# Mutational trials on a helical minibinder against a Thermomonas phosphopantetheinyl transferase

## The target and the starting design

The target was a 4'-phosphopantetheinyl transferase superfamily protein from Thermomonas, possibly one domain of it. Such enzymes attach the phosphopantetheine arm of coenzyme A to carrier proteins. Structures and binding effects alike were computed with a model; nothing was measured.

Target sequence: MTATPLDFAIGALQCRWHAMPAHARAQDIATGWLRDVAGDTAADGLHRDARGRPRLAQGDISWSHSHGRLLIAYAASGRLGIDAESRTRHANPLRIARRFFATEEVAVLEALDGDARQFAFLRMWCAKEAVLKADGRGIAFGLEKLVFDTAGDGLRMLRCDPALGRIEDWRLHLIAPEPDYIAVLAATD

Starting design, a minibinder of 63 residues: NLILAFEKYFFYKMDNEGDTEDMLKFFRRMIKKADPDQRKHFRELFELFLLWNGFDDIDFDDL

The predicted pose of the binder on its target:
Amino acid sequence: MTATPLDFAIGALQCRWHAMPAHARAQDIATGWLRDVAGDTAADGLHRDARGRPRLAQGDISWSHSHGRLLIAYAASGRLGIDAESRTRHANPLRIARRFFATEEVAVLEALDGDARQFAFLRMWCAKEAVLKADGRGIAFGLEKLVFDTAGDGLRMLRCDPALGRIEDWRLHLIAPEPDYIAVLAATD
Amino acid sequence: NLILAFEKYFFYKMDNEGDTEDMLKFFRRMIKKADPDQRKHFRELFELFLLWNGFDDIDFDDL
Repeated sequence: MTATPLDFAIGALQCRWHAMPAHARAQDIATGWLRDVAGDTAADGLHRDARGRPRLAQGDISWSHSHGRLLIAYAASGRLGIDAESRTRHANPLRIARRFFATEEVAVLEALDGDARQFAFLRMWCAKEAVLKADGRGIAFGLEKLVFDTAGDGLRMLRCDPALGRIEDWRLHLIAPEPDYIAVLAATD
Repeated sequence: NLILAFEKYFFYKMDNEGDTEDMLKFFRRMIKKADPDQRKHFRELFELFLLWNGFDDIDFDDL
């Protein structure tokens, strides 16, 4: 099965959605794609920081591999983080949220059930991961220090720790690259 | 820093959908090297890992 990659743009972000080939490494796919869209200088500047996050000399790149799929995104300037997840993931939403999310988010999730709760939870999770990846922090920073509103099947940042900047500094994009997947892309200058 | 090394590996596996058994082996290794403060931190991350993957019957203290 040789799935054709899907290239697309979201504002200034260039993106690729790719079926993950057997025995492939995500970094190899991402590096090859980056060379194609941004040239050798950009791709040769790809390195990993102290936390193992991929970085560029100018702009930023981020990728996320979930359930046999790979999402890659490139920004010519600023910082970028992405997270993609299968909607069929068997996470434990209320137990995670009660331990690790903000009180406001827990209340939202407790008021939902079934698929609606799962979808709200995954949007919150992906948004938190995308922002923390863009900033270069890990989960140890505190998932409760980022708060998101998921009303109306949307996604909006309500609050973030000052260490991450201001709410208006963040641009969030919620997408569904395939029906059973969601992804969040977070960008900041 | 043991916590930094753990976070680096955790994100690598999350980005590449690591095998659950590989993650358990990794946690066992890190716990053996950890001082009490590091062990507390690893408990939090281990419990998040379990909840994220839907496991109910694995106990940090049995690692």

The binder was modelled with two helices against the target. On helix 1, E7 formed a salt bridge with target R51, and F10 and F11 lay against I139. On helix 3, E44 and E47 paired with R99, L48 packed among I96, F100, W125 and I139, and W52 filled a largely nonpolar pocket. In each trial, mutations were made to the best design so far, here called the template.

## E17L/W52F

In the loop after helix 1, E17 hydrogen-bonded to target S66 and to the backbone of H67. On helix 3, W52 packed on E85, R89, A91, I96, F121, L122 and W125. What was modelled in this case was E17L/W52F, and it appeared to leave binding to the target about unchanged, so the template stayed as it was. L17 made no lasting contact. F52 lost A91 and L122 but kept the rest of the pocket, and its backbone hydrogen-bonded to R89. Phenylalanine is also aromatic and nonpolar, which probably let it stand in for tryptophan.

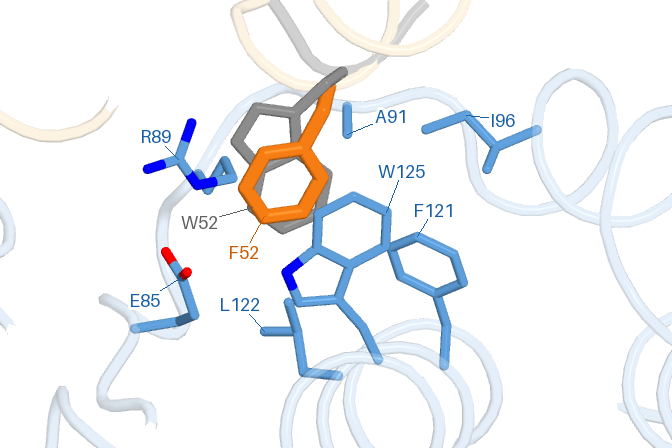
W52F beside target residues E85, R89, A91, I96, F121, L122 and W125, with the old side chain in gray, the new one in orange and the target in blue. Throughout, dashed lines are the polar contacts of just the one model drawn; only those that persist from model to model count as bonds in the text.

## E17R/E47Q/L51F

This trial began from the same template. E17 held S66 and H67, E47 formed a salt bridge with R99, and L51 packed on N92, R95 and I96. With E17R/E47Q/L51F made, the binder was predicted to bind the target about equally well, and the template was retained. The pose differed: F51 now occupied the pocket that W52 had filled, Q47 packed on R95 and I96, and R17 lay near the like-charged R48. The pocket seemingly accepted an aromatic side chain from either position.

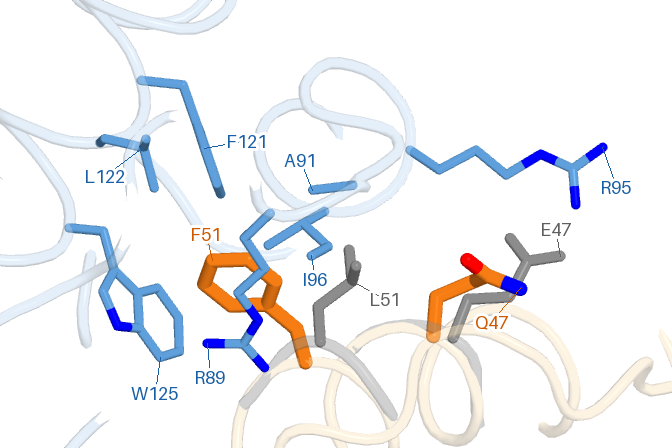
L51F and E47Q, with the old binder laid onto the new pose, near target residues R89, A91, R95, I96, F121, L122 and W125.

## F11Q/E44R/L51Q

In the starting design, F11 packed on R53, G138 and I139, E44 formed a salt bridge with R99, and L51 lay against N92, R95 and I96. On the matter of F11Q/E44R/L51Q, predicted binding improved greatly, and the triple mutant became the template. Q11 hydrogen-bonded to E129 and to the backbone of I139. R44 lay close to the like-charged R99, but hydrogen-bonded to its backbone and packed on F100. Q51 kept its neighbours and added a hydrogen bond to N92. Polar side chains probably suited the polar groups here, though the trial did not separate the three mutations.

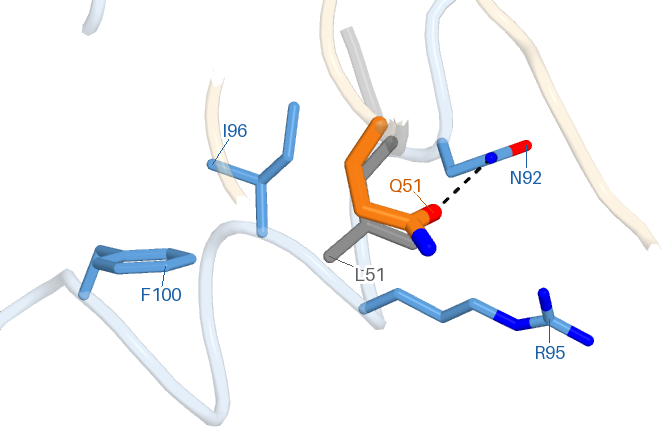
L51Q beside target residues N92, R95, I96 and F100.

## E7L/Q11Y

Two helix 1 residues were changed in the new template: E7, paired with R51 and packed on A140, and Q11, bonded to E129 and the I139 backbone. What was modelled was E7L/Q11Y, and it appeared to impair binding to the target severely; the template was kept. Y11 retained both hydrogen bonds and L7 still touched R51 and A140, but the pose shifted, and F10 and M14 lost their packing on I139 and W125. One likely factor was the lost charge pairing with R51, since leucine cannot replace it.

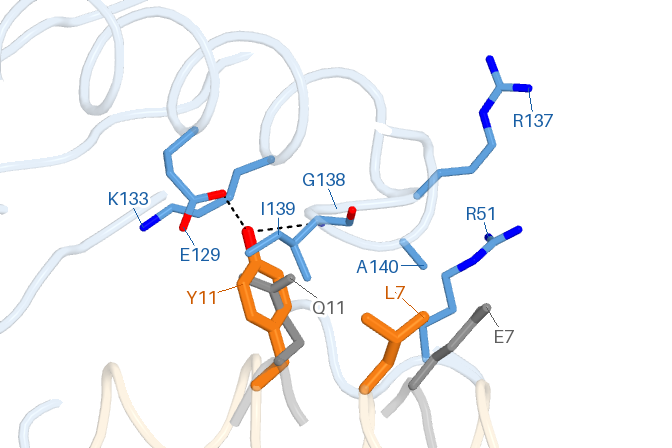
Q11Y and E7L near target residues R51, E129, K133, R137, G138, I139 and A140.

## L45I/Q51T/G54N

In the template, L45 packed on A140, Q51 hydrogen-bonded to N92 and packed on R95 and I96, and G54 made only marginal contact with H90, A91 and N92. With L45I/Q51T/G54N made, the binder was predicted to bind the target far worse, and the template was not replaced. I45 still packed on A140, T51 kept R95 and I96 but lost N92, and N54 gained a hydrogen bond to the backbone of H90. These modest changes do not explain so large a predicted loss.

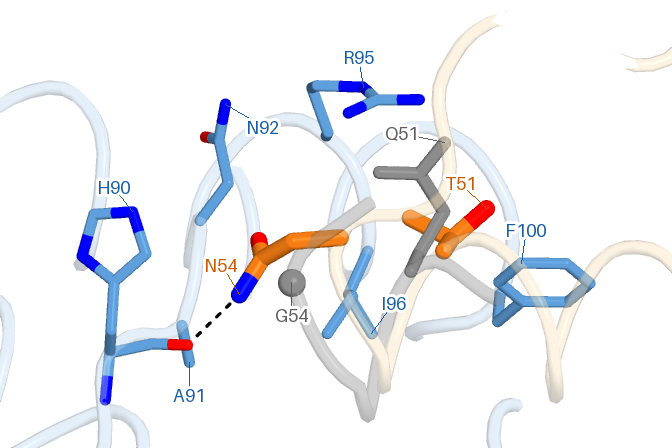
Q51T and G54N near target residues H90, A91, N92, R95, I96 and F100.

## K8M/L45F/L48W

K8 packed on R51, L45 on A140, and L48 on I96, F100, W125 and L143. On the matter of K8M/L45F/L48W, predicted binding suffered heavily, and the template stood. The model did not settle on a reliable complex, so no new contacts can be described. Two bulkier aromatic side chains may have been too large for surfaces that leucine already fitted, but K8M changed at the same time.

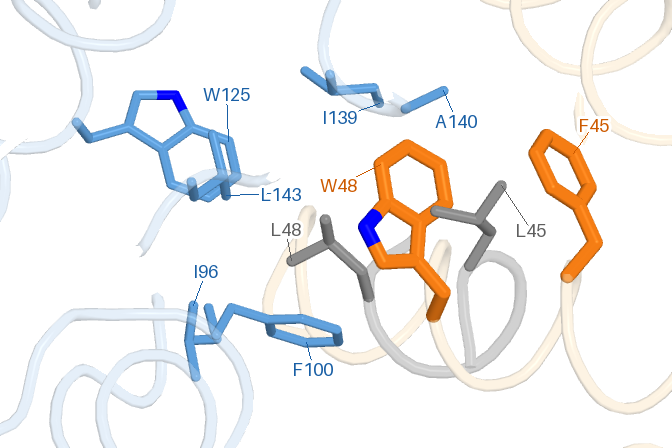
L48W and L45F near target residues I96, F100, W125, I139, A140 and L143.

## E7L/L45Y/L48E

The same template was changed at E7, which paired with R51, at L45, which lay on A140, and at L48, which was surrounded by I96, F100, W125 and L143. What was modelled was E7L/L45Y/L48E, and it appeared to impair binding to the target severely, leaving the template in place. Again the complex could not be placed with confidence. A charged glutamate among nonpolar side chains was probably unfavourable, although the other two mutations may have contributed.

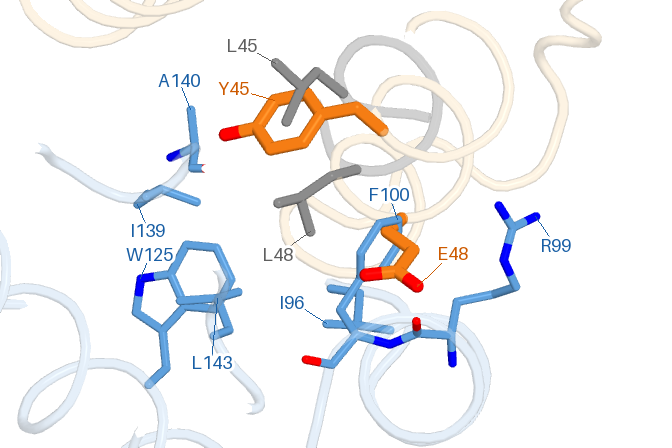
L48E and L45Y, with the variant laid onto the earlier design's pose, near target residues I96, R99, F100, W125, I139, A140 and L143.

## E47L/F49Y

E47 packed on R99 and F100 and formed a salt bridge with R99, while F49, also on helix 3, had no lasting contact with the target. With E47L/F49Y made, the binder was predicted to bind the target better, and the double mutant became the new template. L47 still packed on R99 and F100 without the salt bridge, Y49 remained free of the target, and Q51 lost its hydrogen bond to N92. Leucine may have suited the nonpolar face of F100 better than a charged side chain did, but F49Y could also have played a part.

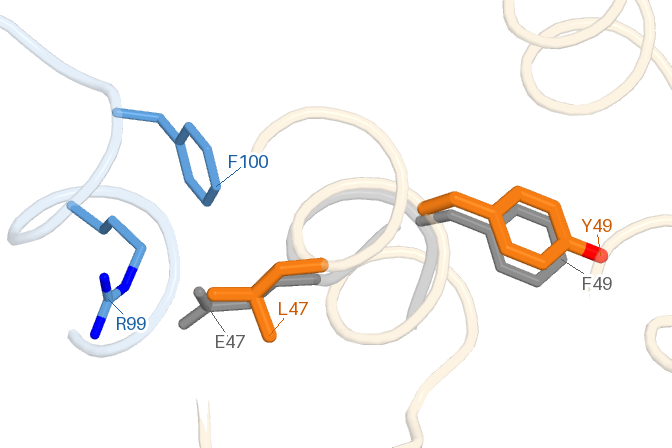
E47L and F49Y near target residues R99 and F100.

## Q11V/L47N/L48T

In this newer template, Q11 hydrogen-bonded to E129 and the I139 backbone, L47 packed on R99 and F100, and L48 packed on F100, W125 and L143. On the matter of Q11V/L47N/L48T, predicted binding suffered heavily, and the template was carried on unchanged. No trustworthy arrangement of the complex emerged. The mutations put polar groups where the contacts had been nonpolar and a nonpolar one where they had been polar, a mismatch that probably counted against the variant.

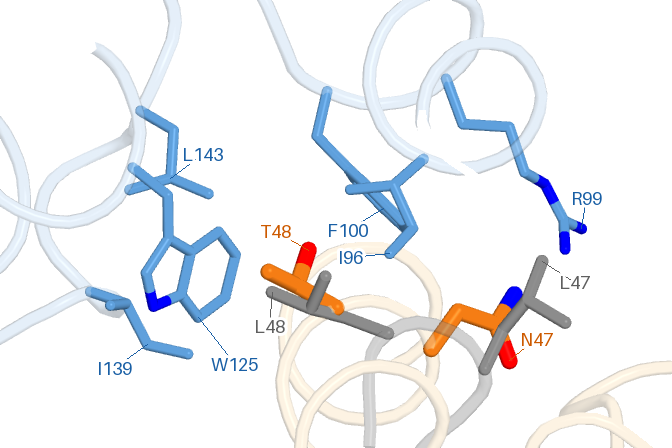
L48T and L47N near target residues I96, R99, F100, W125, I139 and L143.

## E7I/M14N/E17D

E7 formed its salt bridge with R51, M14 at the end of helix 1 packed on W125 and I139, and E17 hydrogen-bonded to the backbone of H67. What was modelled was E7I/M14N/E17D, and it appeared to impair binding to the target severely; the template remained. The predicted complex was too uncertain to read contacts from. Isoleucine cannot pair with R51 by charge, a plausible part of the loss, but M14N was not tested apart from it.

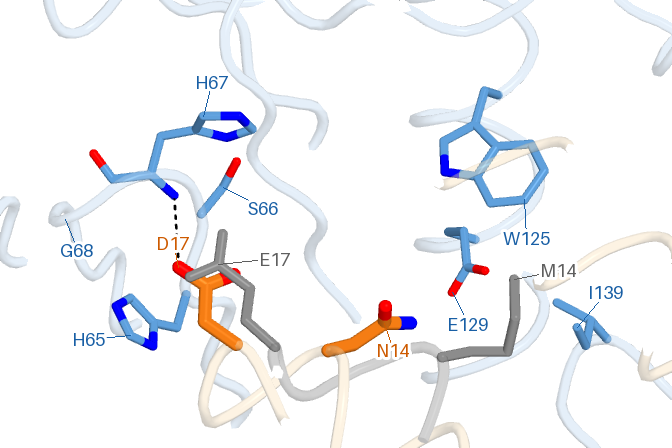
E17D and M14N near target residues H65, S66, H67, G68, W125, E129 and I139.

## D56S/F60L

Near the binder's C-terminus, D56 packed on R95 and its backbone hydrogen-bonded to that residue, while F60 packed on R99. With D56S/F60L made, the binder was predicted to bind the target about equally well, and the template was kept. S56 retained the backbone hydrogen bond and packed on N92, L60 still packed on R99, and D59 formed a new salt bridge with R95. That new charge pair may have offset the loss of the aspartate.

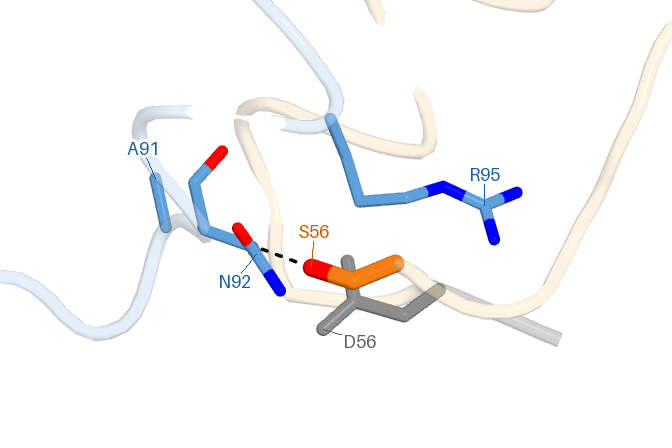
D56S near target residues A91, N92 and R95.

## E21D/G54Q/F60V

E21 on helix 2 had no lasting contact with the target, G54 only grazed H90, and F60 packed on R99. On the matter of E21D/G54Q/F60V, predicted binding was about unaffected, so the template did not change. D21 stayed clear of the target and V60 lost R99. Q54 packed on H90 and A91 and hydrogen-bonded to the H90 backbone, while D56 exchanged its backbone hydrogen bond to R95 for a salt bridge. Gains and losses at this edge may simply have balanced.

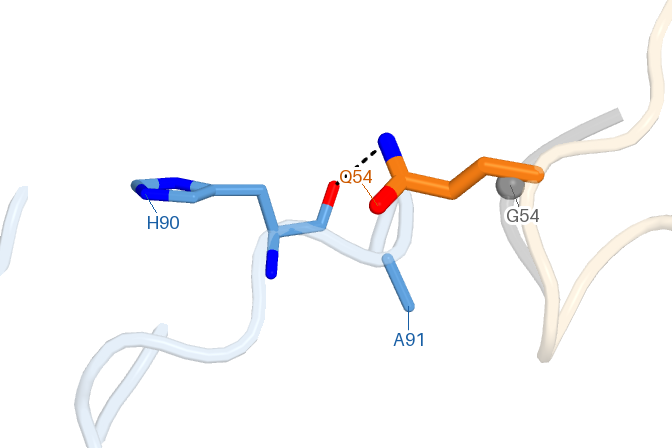
G54Q near target residues H90 and A91.

## E7H/Q11H

The template's E7 paired with R51 and packed on A140, and Q11 bonded to E129 and the I139 backbone. What was modelled was E7H/Q11H, and it appeared to impair binding to the target severely, so the template was retained. No dependable pose was obtained. Histidine lacks the negative charge that had paired with R51, which probably hurt, though Q11H was changed alongside it.

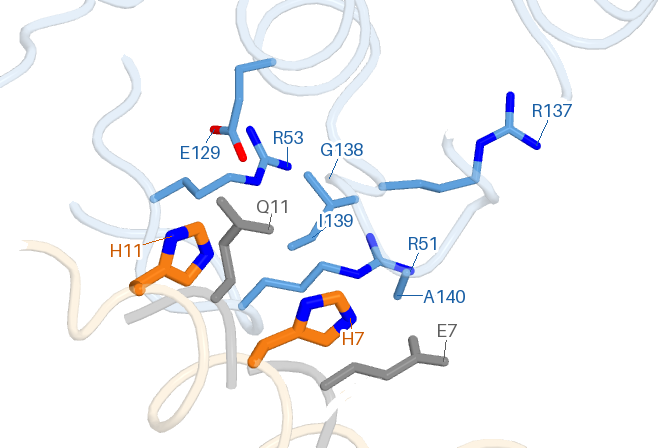
Q11H and E7H near target residues R51, R53, E129, R137, G138, I139 and A140.

## K8E/W52R

K8 packed on R51. W52 packed on E85, R89, A91, F121, L122 and W125, and its backbone hydrogen-bonded to R89. With K8E/W52R made, the binder was predicted to bind the target far worse, and the template held. E8 packed on R51 and G52. R52 formed a salt bridge with E85 but lay near the like-charged R89 and kept only W125 of its former nonpolar contacts. A charged side chain was probably a poor replacement for an aromatic one in this pocket.

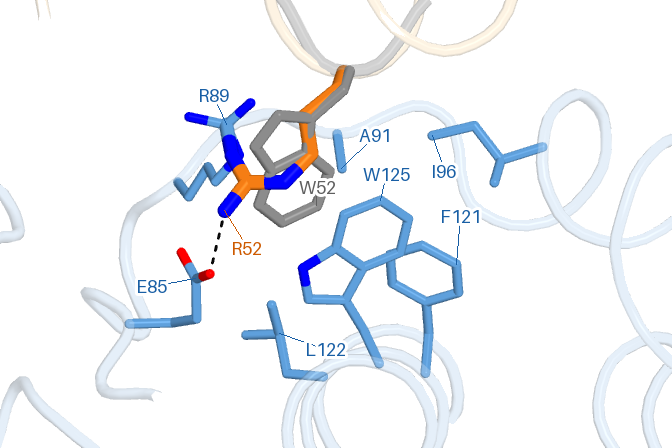
W52R near target residues E85, R89, A91, I96, F121, L122 and W125.

## Q11Y/L45I

Q11 again began with its hydrogen bonds to E129 and the I139 backbone, and L45 with its packing on A140. On the matter of Q11Y/L45I, predicted binding suffered heavily, and the template was not replaced. I45 kept A140, but Y11 turned to G52, R53 and P54. As in the earlier trial with Q11Y, F10 and M14 lost their packing on I139 and W125. The bulk of tyrosine may have disturbed these neighbours, although L45I was present too.

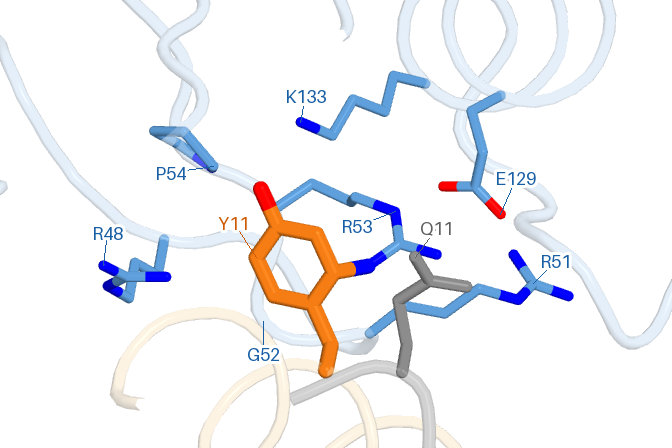
Q11Y near target residues R48, R51, G52, R53, P54, E129 and K133.

## E17D/Q51L

E17 hydrogen-bonded to the H67 backbone, and Q51 packed on I96. What was modelled was E17D/Q51L, and it appeared to leave binding to the target about unchanged; the template stood. D17 formed a salt bridge with R89, and L51 packed on R95 and I96. Leucine probably kept enough nonpolar contact with I96 to serve as well as glutamine.

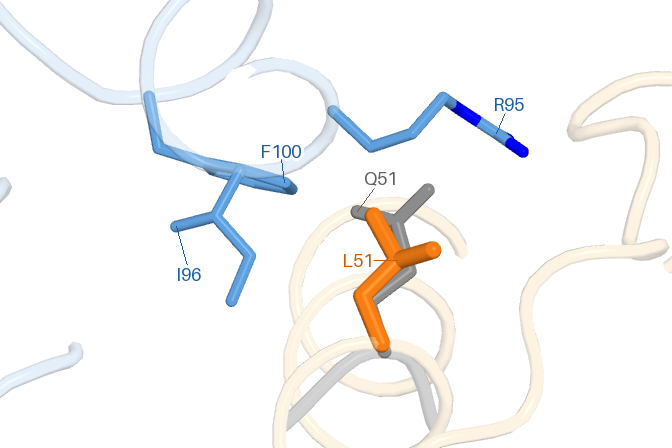
Q51L near target residues R95, I96 and F100.

## The best design

The best design overall was the template set by E47L/F49Y, which differed from the start by F11Q/E44R/E47L/F49Y/L51Q. It was predicted to bind far better than the starting design, with a confidently modelled interface.

Final design: NLILAFEKYFQYKMDNEGDTEDMLKFFRRMIKKADPDQRKHFRRLFLLYLQWNGFDDIDFDDL

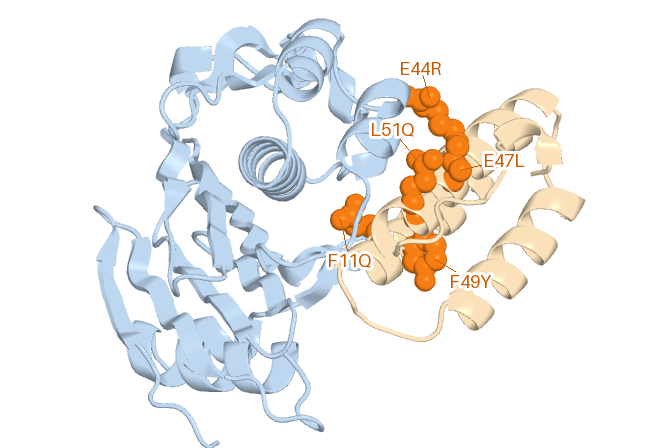
The whole final complex, with the target in pale blue, the binder in pale orange and the side chains that differ from the start as orange spheres.

## What this target wants from a binder

On helix 1, the predictions favoured an acidic residue at position 7, facing target R51: leucine, isoleucine and histidine all appeared in variants with large predicted losses, though never alone. At position 11 they favoured glutamine, which met E129 and the I139 backbone. Tyrosine, valine and histidine there all accompanied large losses, again with other mutations.

On helix 3, leucine was favoured at position 48, against F100, W125 and L143; tryptophan, glutamate and threonine all came with large losses. Leucine at 45 looked similarly worth keeping, though no trial isolated it. At 47, leucine against R99 and F100 came with a predicted gain and asparagine with a loss, both in combination. Arginine at 44 was tried only within the favourable triple mutant, so its own share is unknown.

Position 52 called for a large aromatic side chain: phenylalanine was tolerated in place of tryptophan, whereas arginine came with a large loss. Positions 17, 51, 54, 56 and 60 seemed more forgiving, since most changes there left predicted binding about level, and the exceptions also altered other interface residues. The predictions therefore favour keeping the acidic contact to R51, the polar contact to E129, and the leucine and aromatic packing of helix 3, while avoiding charged side chains in the nonpolar pockets and trying variation first at the loop edges.